# A nanobody against a CRISPR-associated protein

An arginine stands on a loop of this CRISPR-associated protein, just past the end of a glutamate-rich helix, and the starting nanobody gathers several side chains around it. All structures and outcomes here come from a structure prediction model, and real binding may differ.

Target sequence: MNRMILIFSHILTDIQIQDAKANLGVDEFIYLPKDLQEKWSLIPPDEKDITSITGEIKEWLEEVATRKDYILVQGDYGATYALVNFCRSRGFKAIYSTTSRRAREVKGEDGKIEITRVFEHVRYRDYY

Starting nanobody: QVQLVESGGGLVQAGGSLRLSCAASRSILSKLDIGWYRQAPGKQRELVADISVGGRTAYADSVKGRFTIARDNAKNTAYLQMNSLKPEDTAVYYCNAPDEQNPGDPLWGQGTQVTVSS

The predicted pose of the binder on its target:
């Protein structure tokens, strides 16, 4: 069975977990350590140079990842680009969760049907 | 161009052991993940074992508990210790490593034959 390592700002939804299990054979999910999760989630928008943050995450990946693992990378565009390039250089399998915008019918308390728009996970896709 | 050379294959009875070696032509293995793959006739090449730069290992489910991957960075060599061998382990075994000059197209050795008789 496989592991999924999460360079990701959120907790996986049930749909994301079930897809990883069913289609990627994943039985273990490994989140960033708390301090790195916070840094990944809060990339300063006014900072020109984020290489210290991405460097810490790359060092962590070198300690915990193998080429058998899937690595979910989603977040700040620049940080994601840096981490995906690092994964390529090591032969790691970098992926992302795709979404589609779907209409969802929600029944209100008055019995009326309301249409709302949500983004739902569709699949995991390889980075090229 | 870096070359990877496997050795240590051969014929062995079921239940026996073999140790495969992968030597690099240049001193770069300390900076790269090293893996072993195998291919039986008519089958796709499959991952057997991987060892990261940091020393973390991963194994195919079919070999877990029987095979051990290791590296000796001083000798620029990786090893695959294969214990409790089964006829199903019969294959050509290849080592590989990422190619820094061409990411996404790993370096492969020539392969070494392992044959396990029942």

Numbering is sequential along each chain and follows no antibody scheme. Each step edits the nanobody and is compared with the parent sequence, the best design up to that point.

## Around the loop arginine

The first step, D50->N in CDR2, is predicted to impair binding. Binder D50 lies against target R67, forming a salt bridge with its side chain and a hydrogen bond to its backbone. With asparagine, the model cannot place the nanobody reliably. The two side chains are similar in size, so the lost charge is the likely cause.

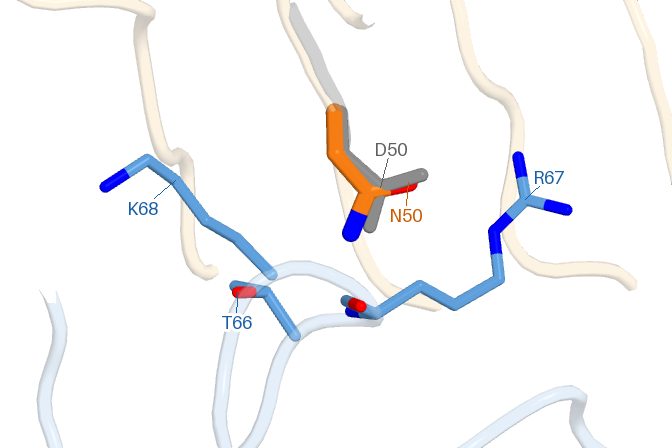
D50->N laid onto the parent's pose near T66, R67 and K68, with the old side chain gray, the new one orange and target residues blue. Dashes in these pictures mark polar contacts in a single prediction; the text counts only contacts that most of the models share.

N96->Y in CDR3 is disfavored by the calculation. The asparagine hydrogen-bonds to target R67, whereas the tyrosine variant has no dependable binding mode. A large ring may not fit where the short amide sits.

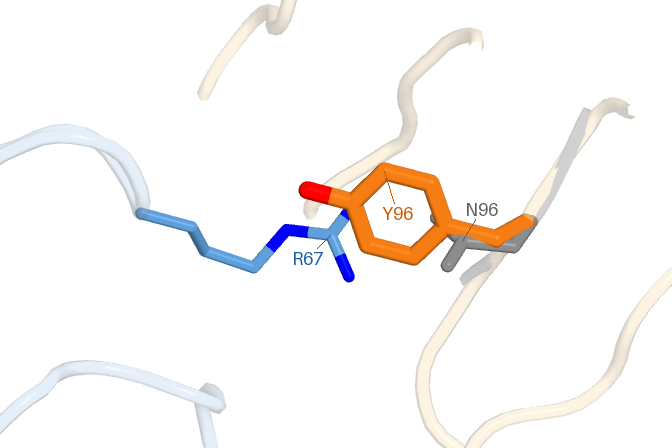
N96->Y laid onto the parent's pose beside target R67.

For P98->R, also in CDR3, the predicted effect is negative. Proline rests against target R67 and R90, and without it the docking becomes uncertain. The edit probably brings like charges together, and it also removes a restraint on the loop.

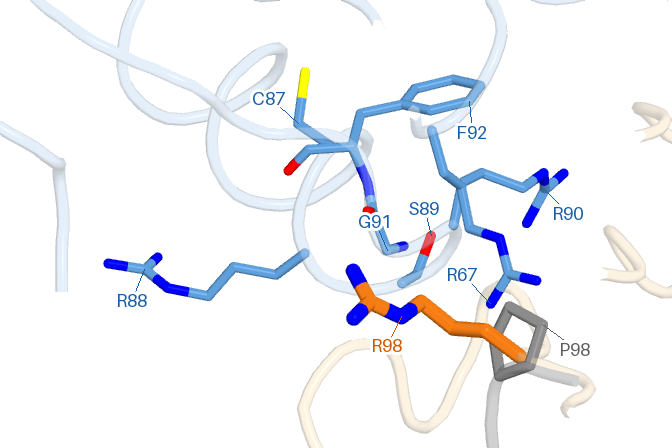
P98->R laid onto the parent's pose, with target R67 and the stretch from C87 to F92.

With A58->E in CDR2, predicted binding is weaker. Alanine touches target T66 and K68. Glutamate could in principle pair with that lysine, but no convincing complex emerges, which suggests too little room for a longer, charged side chain.

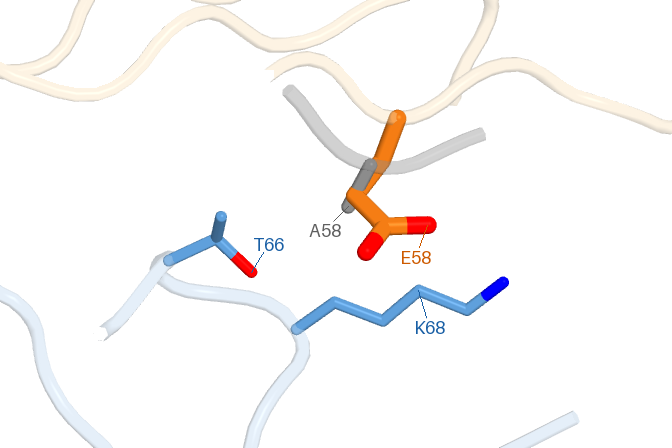
A58->E with target T66 and K68.

D50->F is predicted to impair binding. A phenyl ring can make neither the salt bridge nor the hydrogen bond to target R67, and the placement is unreliable. Both replacements at this position lack the carboxylate, which points to it as the important feature.

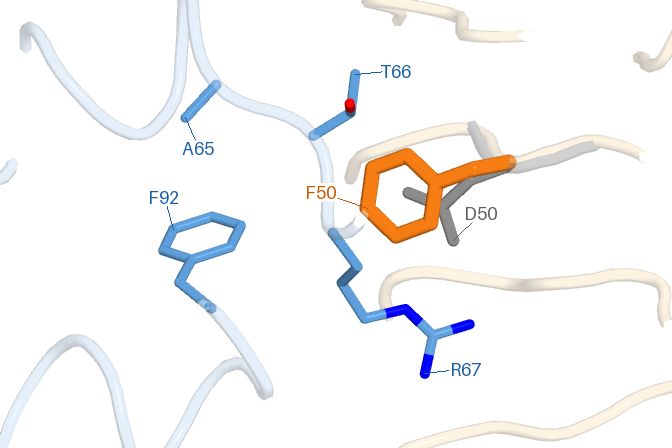
D50->F laid onto the parent's pose among target A65, T66, R67 and F92.

D33->T in CDR1 is strongly favored by the calculation. The aspartate only grazes target R67, R90 and F92, while threonine settles against R67. CDR2 also engages the helix: binder S52 gains a hydrogen bond to the E63 backbone and contact with V64, and binder V53 meets E62, though binder R56 leaves T66. A small neutral residue may seat better here than a charge that forms no salt bridge. T33 is carried forward.

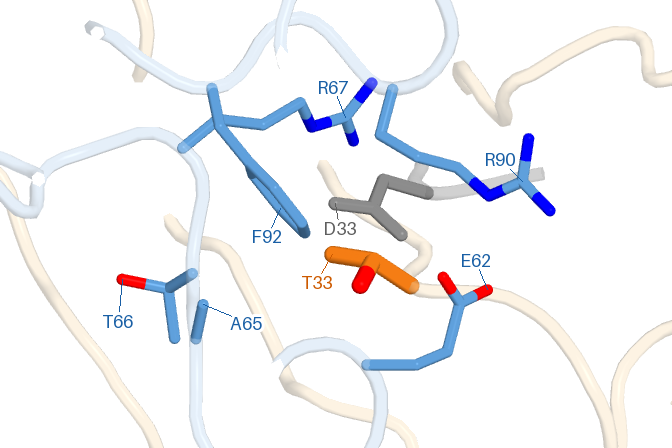
D33->T with target E62, A65, T66, R67, R90 and F92.

## CDR1 and CDR2 along the helix and loop

Predicted binding is much weaker with S52->T in CDR2. Threonine keeps the hydrogen bond to the backbone of target E63 but touches T66 in place of V64. Binder V53 and G54 lose their contacts with E63, while binder Y59 and D61 gain polar contacts with target K68. The added methyl seems to shift CDR2 off the helix, at a cost those gains do not cover.

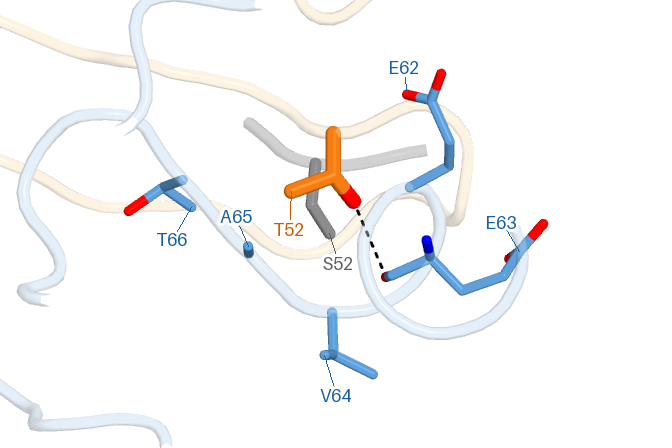
S52->T beside target residues E62 to T66.

Next door in CDR2, G54->L has a negative predicted effect. Glycine makes a backbone-to-backbone hydrogen bond with target E63, and leucine trades it for side-chain contact with E62 and E63. Binder S52 loses its hold on E63 and V64, although binder R56 gains contacts with V64 and T66. Glycine probably allows a close backbone approach that leucine obstructs.

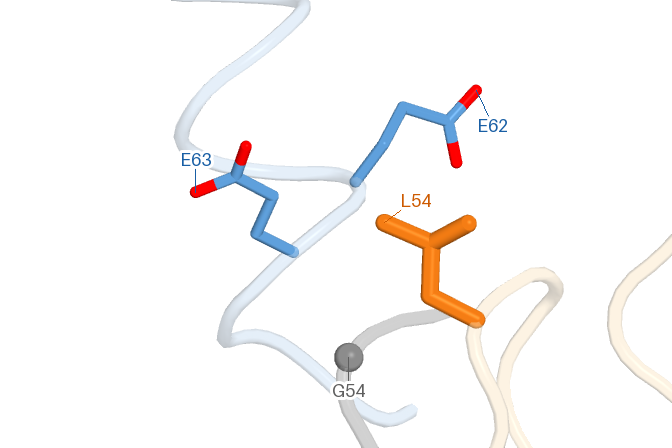
G54->L with target E62 and E63.

G35->D in CDR1 is strongly disfavored by the calculation. The glycine lies at the edge of contact with target R67, so an acid looks like a plausible partner, yet the model finds no trustworthy arrangement. There may be no space for the side chain, or its charge may sit too near binder D50.

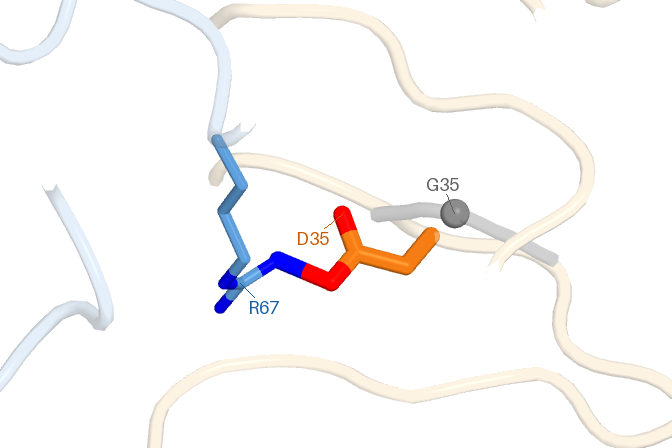
G35->D near target R67.

V53->R in CDR2 is predicted to improve binding. Valine simply leans on target E62 and E63. Arginine keeps those contacts and adds salt bridges to E59 and E63, a hydrogen bond to the E59 backbone and a backbone-to-backbone bond with E62. A long, positive side chain appears well matched to this acidic helix face, and R53 joins T33 in the parent sequence.

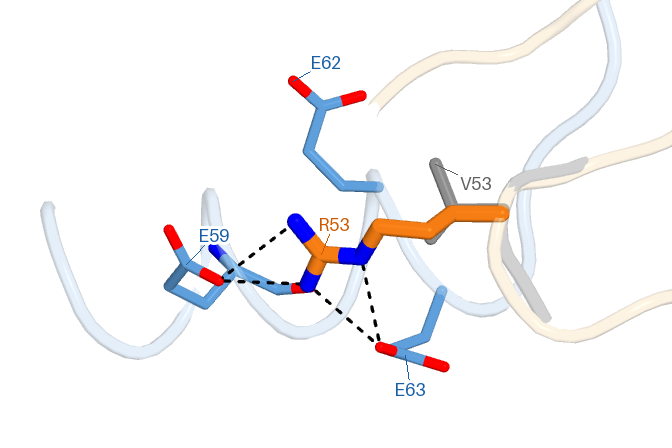
V53->R with target E59, E62 and E63.

With L32->Y in CDR1, predicted binding is stronger. Leucine hardly reaches target E62 and R90, whereas tyrosine lies against E62. Its neighbor T33 now hydrogen-bonds to both the side chain and the backbone of E62. Binder R56, D61 and N96 give up contacts with target V64, M1 and R67, respectively. The benefit may come as much from positioning T33 as from the ring itself. Y32 is kept.

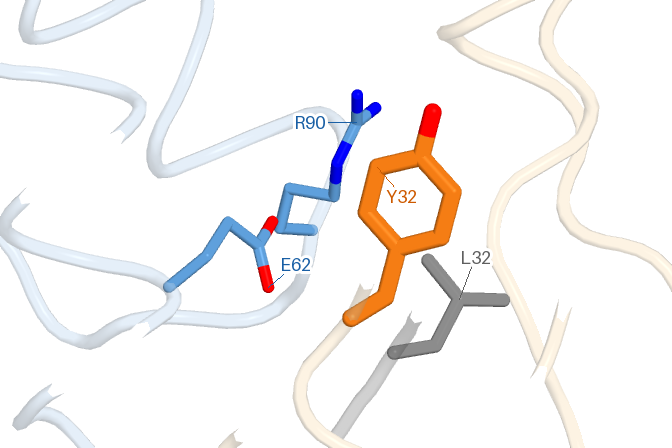
L32->Y with target E62 and R90.

## CDR3 and the CDR2 face

D99->N in CDR3 leaves predicted binding essentially unchanged. Neither residue makes a lasting contact with the target, which probably explains why the charge matters little. Binder L47 picks up contact with target K68, and binder N96 a hydrogen bond to R67, without a net benefit. The parent sequence keeps D99.

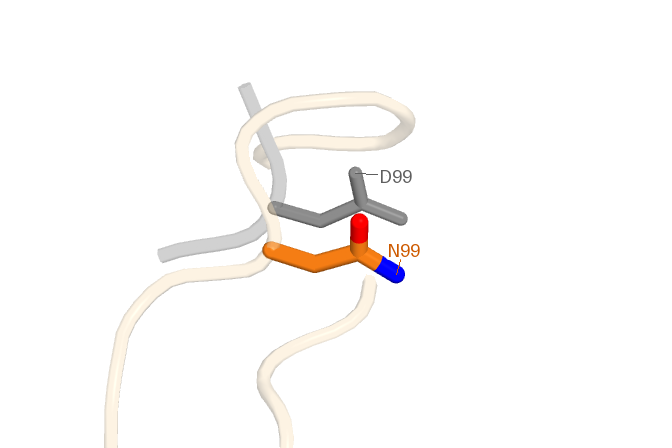
D99->N, with no target residue close enough to be drawn.

The calculation disfavors S52->N. Serine bonds to the backbone of target E63 and touches V64. Asparagine bonds to the backbones of E63, V64 and A65 and lies against A65 and T66. However, binder Y32 loses its contact with target E62, and T33 loses backbone hydrogen bonds there. Richer local bonding seems to come at the expense of CDR1's fit.

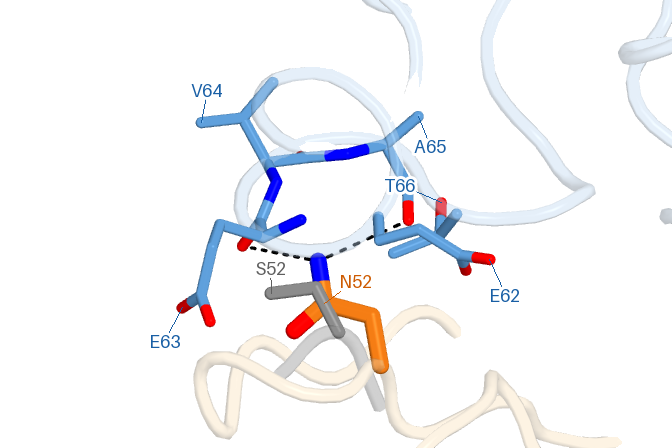
S52->N beside target residues E62 to T66.

S52->G is predicted to impair binding. Without the hydroxyl, the bond to target E63 disappears, and glycine only brushes A65 and T66. Binder Y32 and T33 again lose contacts with E62, though T33 gains a hydrogen bond to R67. Since larger and smaller residues both fare worse, serine probably combines the needed hydrogen bond with a size that keeps neighboring residues on the helix.

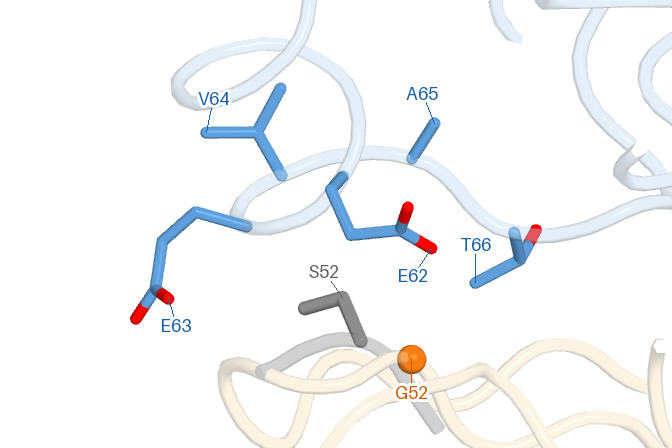
S52->G beside target residues E62 to T66.

The predicted effect of R53->Y is strongly negative. Tyrosine retains the backbone bond with target E62 and touches E63, but the salt bridges to E59 and E63 and the bond to the E59 backbone are gone. Binder T33 also loses hydrogen bonds to E62, and new CDR3 contacts with target R67 and S89 do not compensate. Arginine outperforms both valine and tyrosine, suggesting that charge matters more here than bulk.

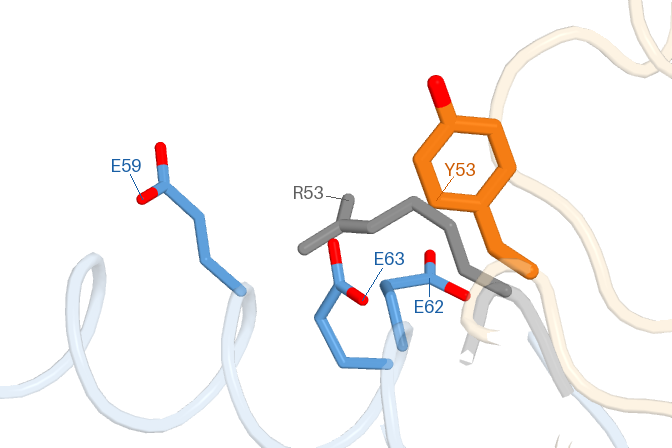
R53->Y with target E59, E62 and E63.

Y59->L in CDR2 makes no appreciable difference to predicted binding. Tyrosine bonds to target K68 through its own backbone, while leucine stays only marginally in contact. Binder T33 gains a bond to target R90 but loses contacts with the E62 side chain and R67. These exchanges may roughly cancel, and Y59 stays.

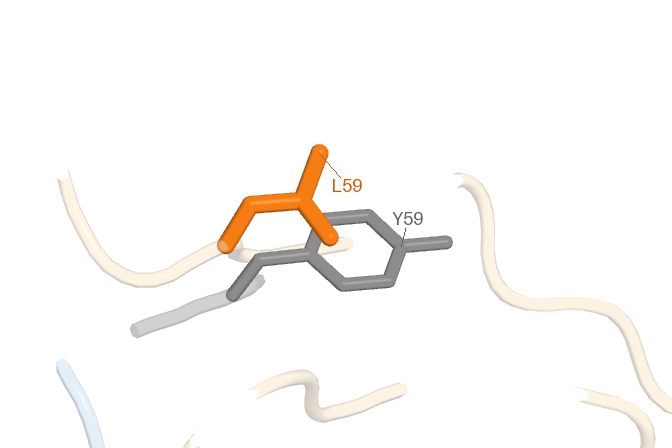
Y59->L, with no target residue close enough to be drawn.

## The whole interface

The best design overall carries L32->Y, D33->T and V53->R. Its predicted binding is much stronger than that of the starting nanobody, and the model is confident in its interface.

Final nanobody: QVQLVESGGGLVQAGGSLRLSCAASRSILSKYTIGWYRQAPGKQRELVADISRGGRTAYADSVKGRFTIARDNAKNTAYLQMNSLKPEDTAVYYCNAPDEQNPGDPLWGQGTQVTVSS

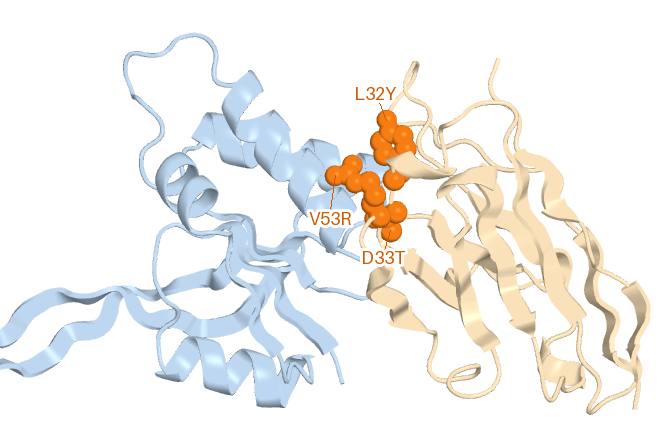
The final complex, with the target pale blue, the nanobody pale orange and the side chains that differ from the start as orange spheres.

The predictions favor a binder that holds both the target's R67 loop and the acidic helix before it. At the loop, they favor aspartate at binder position 50 to pair with R67, and a small neutral threonine at 33 that touches R67 and bonds to E62. Compact residues around these, G35, A58, N96 and P98, are each preferred to the one larger replacement tried.

At the helix, they favor arginine at binder position 53 for target E59 and E63, tyrosine at 32 against E62, and serine at 52 with glycine at 54 to bond to the E63 backbone. Positions 59 and 99 tolerate the single edits tested.

The changes to avoid are removing the charge at 50 or 53, resizing 52, adding bulk at 54 or 96, and placing arginine at 98 beside the target's arginines. Acids at 33, 35 and 58 are also disfavored despite the basic target residues nearby, so an opposite charge appears to help only where it can fit and reach its partner.